The binder covers a largely helical surface of a bacterial DAGKc domain-containing protein, where nonpolar side chains mix with arginines beside neighboring strands and loops. It is a 64-residue minibinder that meets this surface with two helices and a C-terminal tail.

Target sequence: MTTAAPTPLWLVVNPASGSNDENTTQTVTAALETRGWAVTRVIAFPDDPLPDPAMLDAAGVRQVAVYTGDGTINALVNGLAGWGGQVLVLPGGTMNLFPLRLHRSCDLDAILDIVAGGGAVARRPTSLRCPAGVAFGGLMVGPGTAWSRVRESMRSGELLTMAQEAVAALRETAAGPGVVIRNHRATREGGYPLVEIQPGEHGAEILGYYAEAPLDYAGQAWATLRRRFREGPHDKLGLSESFVIDSIDGSPLSCLIDGEPGECASGSRFVVEPCGVDLLATSHDF

Starting binder sequence: HHSMAGFIKLFLFPLISIYILIEFKRKYGDSEEAKKEYKELQEILYDGFDKLYQKIFYSRYVNR

Predicted structure:
Amino acid sequence: MTTAAPTPLWLVVNPASGSNDENTTQTVTAALETRGWAVTRVIAFPDDPLPDPAMLDAAGVRQVAVYTGDGTINALVNGLAGWGGQVLVLPGGTMNLFPLRLHRSCDLDAILDIVAGGGAVARRPTSLRCPAGVAFGGLMVGPGTAWSRVRESMRSGELLTMAQEAVAALRETAAGPGVVIRNHRATREGGYPLVEIQPGEHGAEILGYYAEAPLDYAGQAWATLRRRFREGPHDKLGLSESFVIDSIDGSPLSCLIDGEPGECASGSRFVVEPCGVDLLATSHDF
Amino acid sequence: HHSMAGFIKLFLFPLISIYILIEFKRKYGDSEEAKKEYKELQEILYDGFDKLYQKIFYSRYVNR
Repeated sequence: MTTAAPTPLWLVVNPASGSNDENTTQTVTAALETRGWAVTRVIAFPDDPLPDPAMLDAAGVRQVAVYTGDGTINALVNGLAGWGGQVLVLPGGTMNLFPLRLHRSCDLDAILDIVAGGGAVARRPTSLRCPAGVAFGGLMVGPGTAWSRVRESMRSGELLTMAQEAVAALRETAAGPGVVIRNHRATREGGYPLVEIQPGEHGAEILGYYAEAPLDYAGQAWATLRRRFREGPHDKLGLSESFVIDSIDGSPLSCLIDGEPGECASGSRFVVEPCGVDLLATSHDF
Repeated sequence: HHSMAGFIKLFLFPLISIYILIEFKRKYGDSEEAKKEYKELQEILYDGFDKLYQKIFYSRYVNR
């Protein structure tokens, strides 16, 4: 029988976004409190500012839970760089890249059972720093990041918007200024419409996506798809701890930082480094 | 294993989804029951696209 005093914890939620609402906050609070935490403050971002290390230390709080989408998790984790406490990342969003990396699960109760049972380990997984921010789940660079707007249009369900964004994303993938890794051995004429960068234990894995044929118009796109209906190719560009990305025409780099849009200048440096704060992980294989 | 069927699927999925939603509305009209079913169908299509999107761009976390 354990009768230890509950562990104080602040809970970050974002009730204005996605599927979070007042009932969800109460459910998450109860799930924590039945397992040995005391939720001494709920922070409703963005109406309340995210906690910083000074606020947490002044309150005597050594753990912060965040039940939000990846954008708020990213902002919280980056704002807590250098803090000596621990962040408990919970799956409160739609993509849930952080929870999937840390837990290989989006099941709130299963994650909390493991943490409360002593099965979590504090880790500082690798991250990717660039001028536009710090990514933990992954970084996308290039005109092909336009596919994120197609995803959002599918969520909204507006048929004209869905058609417009799909055509725009195809145009950007086919005709937008490509990006290249500076001084990288594997280069493609015209660069890549999309580069995906995934942080890992031994550096960043870099993948360059490309289409085999350019698509100019809806009619030509249809004819091309009929002839070339197959898997699109990509190049595995290797592992690196630091690299520079240029756009072919010197224009700004469009980015997705853990799925959130960002931008940085052509010639920006990307650096692989450990996360600046301890994250509780319930998976052994990240 | 690196699969790149994704760009073709990413383009076709919304077009097929548009077709499906238009045909649903044409066949079943605008009753309140039909509107509810349409929204449920649209959410299924979004979930399908979201899974495809994550499989292509975040496969490290999804396909393990």

All structures and binding outcomes here are computed, not measured. Each round alters the working design, the best binder so far.

## Round 1: S59D and R60L

Q: What is the verdict on S59D with R60L, in the binder's tail?

A: Detrimental, by prediction. The variant cannot be placed reliably. Binder Ser59 has no steady contact, while Arg60 touches target Gln198 and hydrogen-bonds to the Pro199 backbone. Losing these may matter, but neither replacement is tested alone.

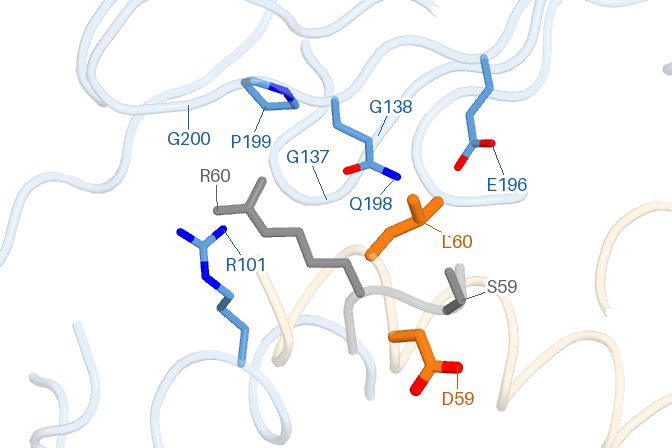
S59D and R60L with target Arg101, Glu196, Gln198 and Pro199; old side chains are gray, new ones orange and target residues blue. Dashes in these pictures mark polar contacts in a single prediction; a bond that most other predictions lack is treated as absent in the text.

## Round 2: Q54K

Q: Would Q54K, in the second helix, weaken binding?

A: No, predicted binding improves, and the replacement is kept. Like glutamine, lysine lies against target Met95, but it adds a hydrogen bond to the Thr94 backbone. That may outweigh repulsion from nearby target Arg151.

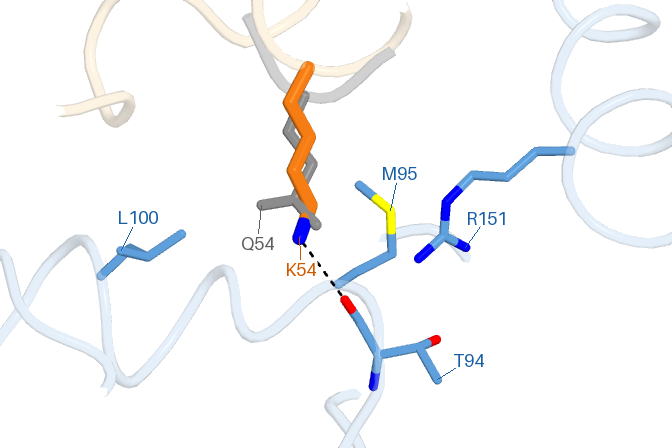
Q54K with target Thr94, Met95 and Arg151.

## Round 3: Q42H

Q: Does Q42H, in the second helix, make a stronger or weaker binder?

A: A stronger one, as modelled, so it joins the working design. Histidine preserves glutamine's contacts with target Gly157 and the Arg155 backbone, and also hydrogen-bonds to the Met154 backbone, plausibly securing the helix.

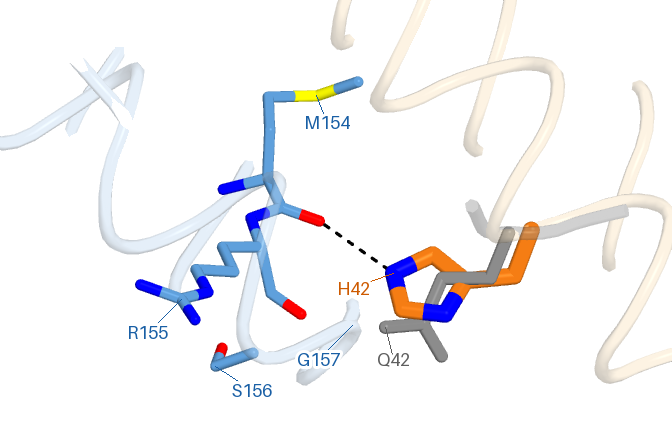
Q42H with target Met154, Arg155 and Gly157.

## Round 4: L10F

Q: What is the verdict on L10F, in the first helix?

A: Strongly detrimental, by prediction. Leucine rests against target Trp147, whereas the variant finds no dependable placement. The rigid ring may be too bulky here.

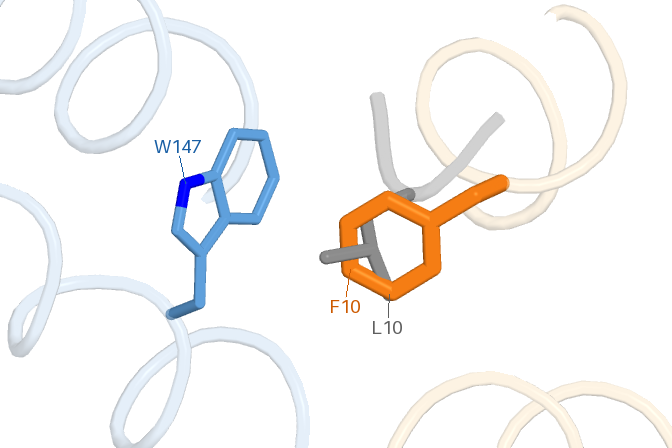
L10F overlaid on the earlier pose, with target Trp147.

## Round 5: K9W

Q: Would K9W, in the first helix, weaken binding?

A: No, computed binding is about equal, and lysine stays. Lysine contacts target Phe229, while tryptophan only grazes Ala221, so its large ring apparently finds little to cover.

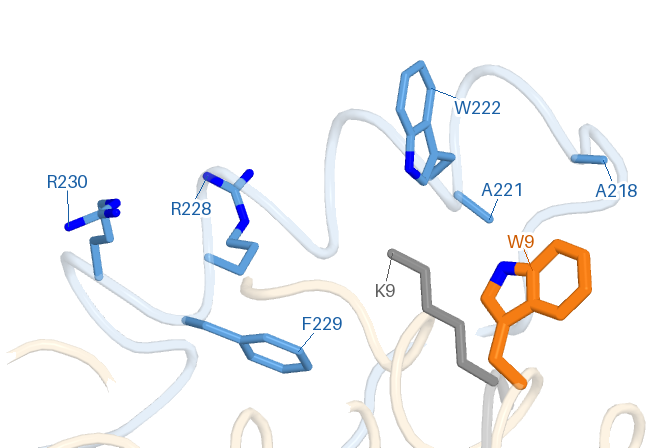
K9W with target Ala221 and Phe229.

## Round 6: I56Q

Q: Is the binder stronger or weaker with I56Q, late in the second helix?

A: Much weaker, by prediction. Isoleucine merely brushes target Tyr209 and Glu231; glutamine meets Met140 and hydrogen-bonds to Glu196. However, the binder shifts: its Phe7 leaves target Trp147 and Thr173, and its Phe11 leaves Ala166. These losses may outweigh the new contacts here and elsewhere.

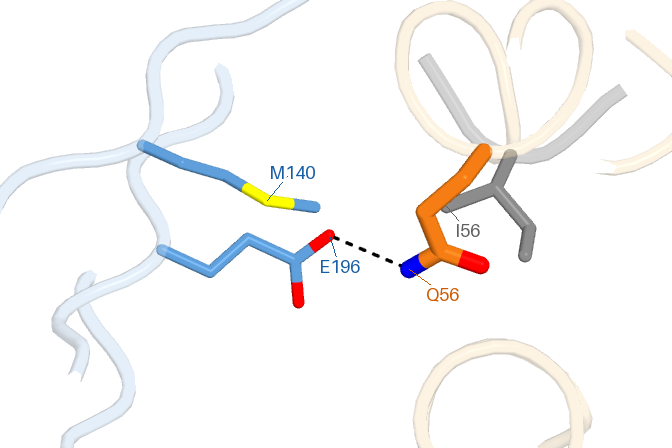
I56Q with target Met140 and Glu196, the old binder overlaid on the new pose.

## Round 7: L12D

Q: How does L12D, in the first helix, fare?

A: It is predicted to be strongly detrimental. Leucine touches target Ala221, and with aspartate no reliable complex emerges. A charge probably suits this nonpolar contact poorly, and aspartate may also destabilize the helix.

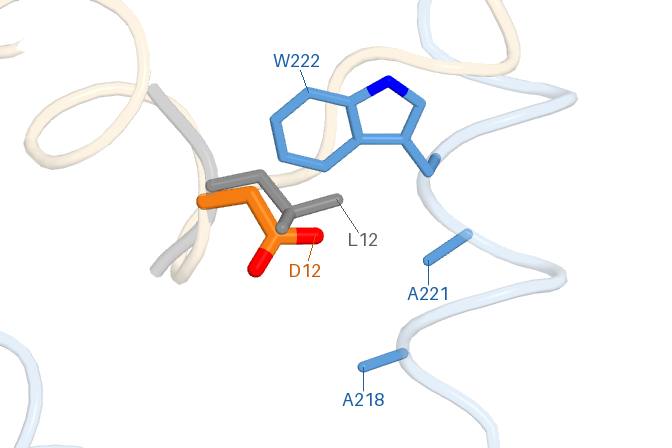
L12D overlaid on the earlier pose, with target Ala218, Ala221 and Trp222.

## Round 8: P14V and F57M

Q: Would P14V with F57M, one in each helix, weaken binding?

A: No, modelled binding improves, and both enter the working design. Valine keeps proline's contacts with target Met154 and Ala166, adds Met162, and may regularize the helix. Methionine keeps phenylalanine's contacts with target Trp147 and Leu194 but loses Met140.

The binder shifts, shedding some packing while its Ser59 and Arg60 gain hydrogen bonds to target Glu196 and the Gly137 backbone, respectively. Neither replacement can be credited alone.

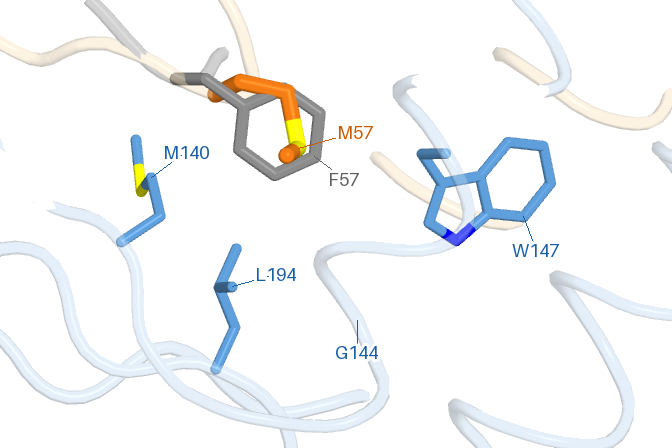
F57M with target Met140, Trp147 and Leu194.

## Round 9: D50Y

Q: Does D50Y, in the second helix, strengthen or weaken binding?

A: It greatly weakens predicted binding. Aspartate forms a salt bridge with target Arg151. Tyrosine instead leans on that arginine and hydrogen-bonds to Thr94 and the Met95 backbone, while binder Lys54 loses its bond to Thr94. The new contacts apparently cannot repay these losses.

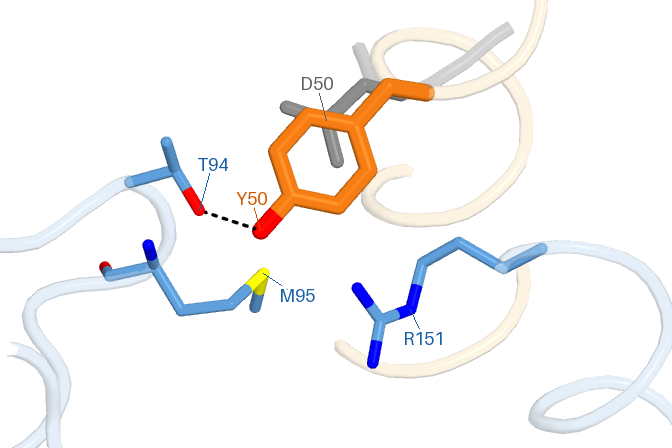
D50Y with target Thr94, Met95 and Arg151.

## Round 10: L21K

Q: What is the verdict on L21K, in the first helix?

A: Detrimental, as computed. Both side chains touch target Leu159, but lysine brings a charge to this nonpolar spot, a likely cost. Binder His42 also loses its hold on target Gly157 and the Met154 backbone.

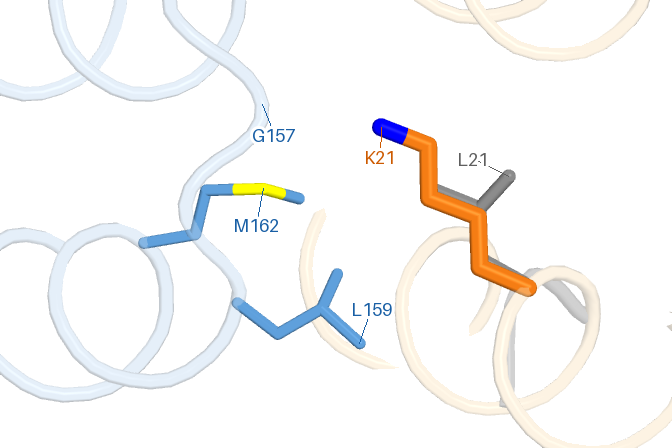
L21K with target Gly157, Leu159 and Met162.

## Round 11: H1Y

Q: Would H1Y, at the binder's N-terminus, weaken binding?

A: No, expected binding is about the same, and histidine stays. Neither residue contacts the target steadily, which probably explains the tie.

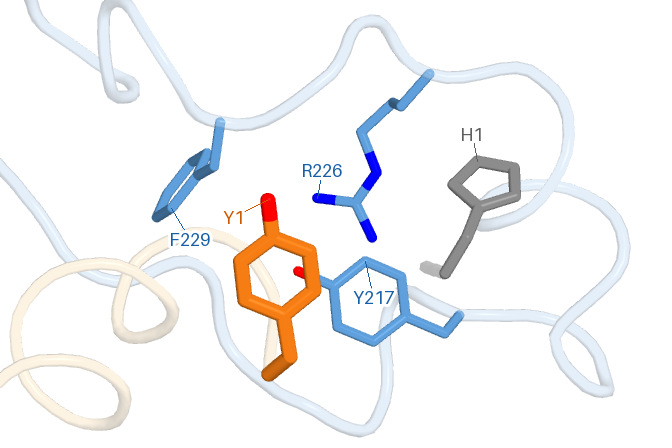
H1Y with target Tyr217, Arg226 and Phe229, the old binder overlaid on the new pose.

## Round 12: F13Y

Q: Does F13Y, in the first helix, make a stronger or weaker binder?

A: Neither; predicted binding is similar, and phenylalanine stays. Both rings rest on target Met154, and the hydroxyl seems to add nothing.

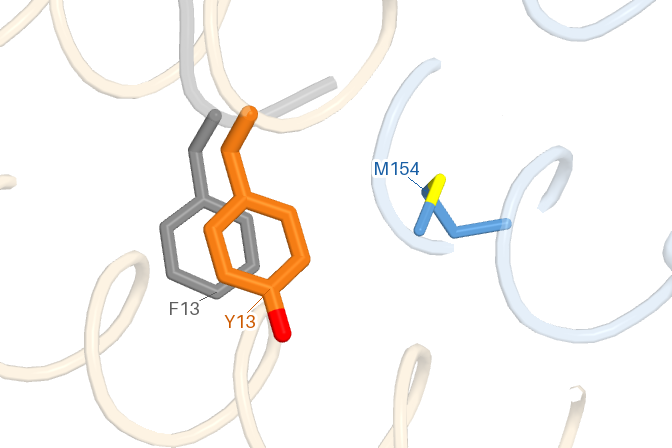
F13Y with target Met154.

## Round 13: Y53D

Q: How does Y53D, in the second helix, fare?

A: It is strongly detrimental in the prediction. Tyrosine nestles among target Met95, Trp147, Ser148 and Arg151; aspartate offers only a salt bridge to Arg151. Binder Met57 also leaves target Trp147, and binder Ser59 loses its bonds to Glu196. Charge pairing seems a poor substitute for the ring.

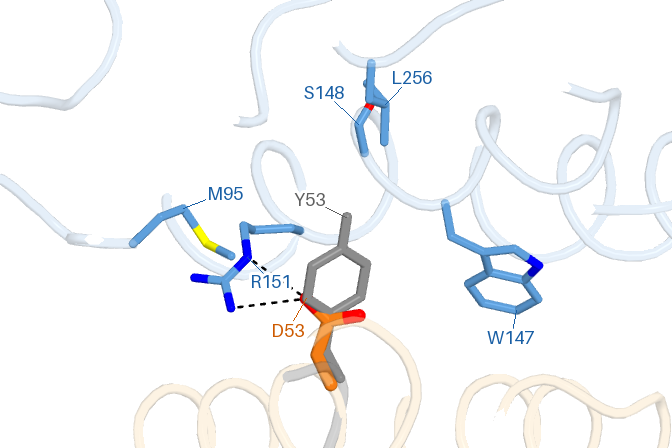
Y53D with target Met95, Trp147, Ser148 and Arg151.

## Round 14: H1Y and Y58R

Q: Would H1Y together with Y58R, in the tail, weaken binding?

A: Yes, predicted binding falls sharply. Binder Tyr58 lies against target Met95, Leu97 and Met140, whereas arginine only skims Met140 and Glu196, and the binder shifts. Position 1 still has no steady contact, and H1Y alone is neutral, so Y58R is the likely cause.

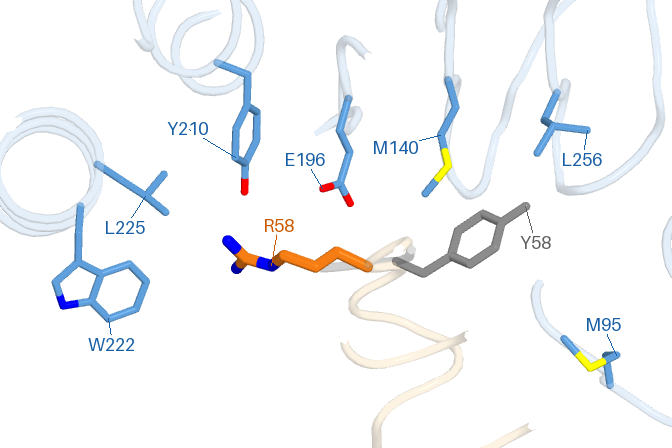
Y58R with target Met95, Met140 and Glu196.

## What the target favors

The best design carries P14V, Q42H, Q54K and F57M, and is predicted to bind far better than the starting one, with a confidently modelled interface.

Final binder sequence: HHSMAGFIKLFLFVLISIYILIEFKRKYGDSEEAKKEYKELHEILYDGFDKLYKKIMYSRYVNR

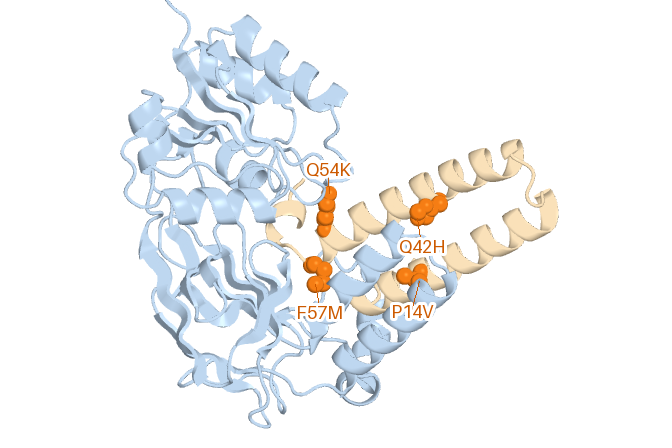
The final complex, with the target pale blue, the binder pale orange and side chains changed from the start as orange spheres.

The predictions favor a nonpolar face on the binder's first helix, where Phe7, Leu10, Phe11, Val14, Ile18 and Leu21 cover target residues from Trp147 to Thr173. Binder position 13 accepts phenylalanine or tyrosine, and positions 1 and 9 tolerate the replacements tried.

Along the second helix and tail, they favor hydrogen-bond donors that reach the target's backbone (His42 and Lys54), an acid at position 50 opposite target Arg151, and aromatic rings at 53 and 58 around target Met95. Binder Met57 is supported only in combination with Val14.

They disfavor charges at binder positions 12, 21, 53 and 58, a bulky ring at 10, glutamine at 56, and S59D paired with R60L. Above all, they favor adding polar contacts while preserving the main nonpolar packing and the existing salt bridge.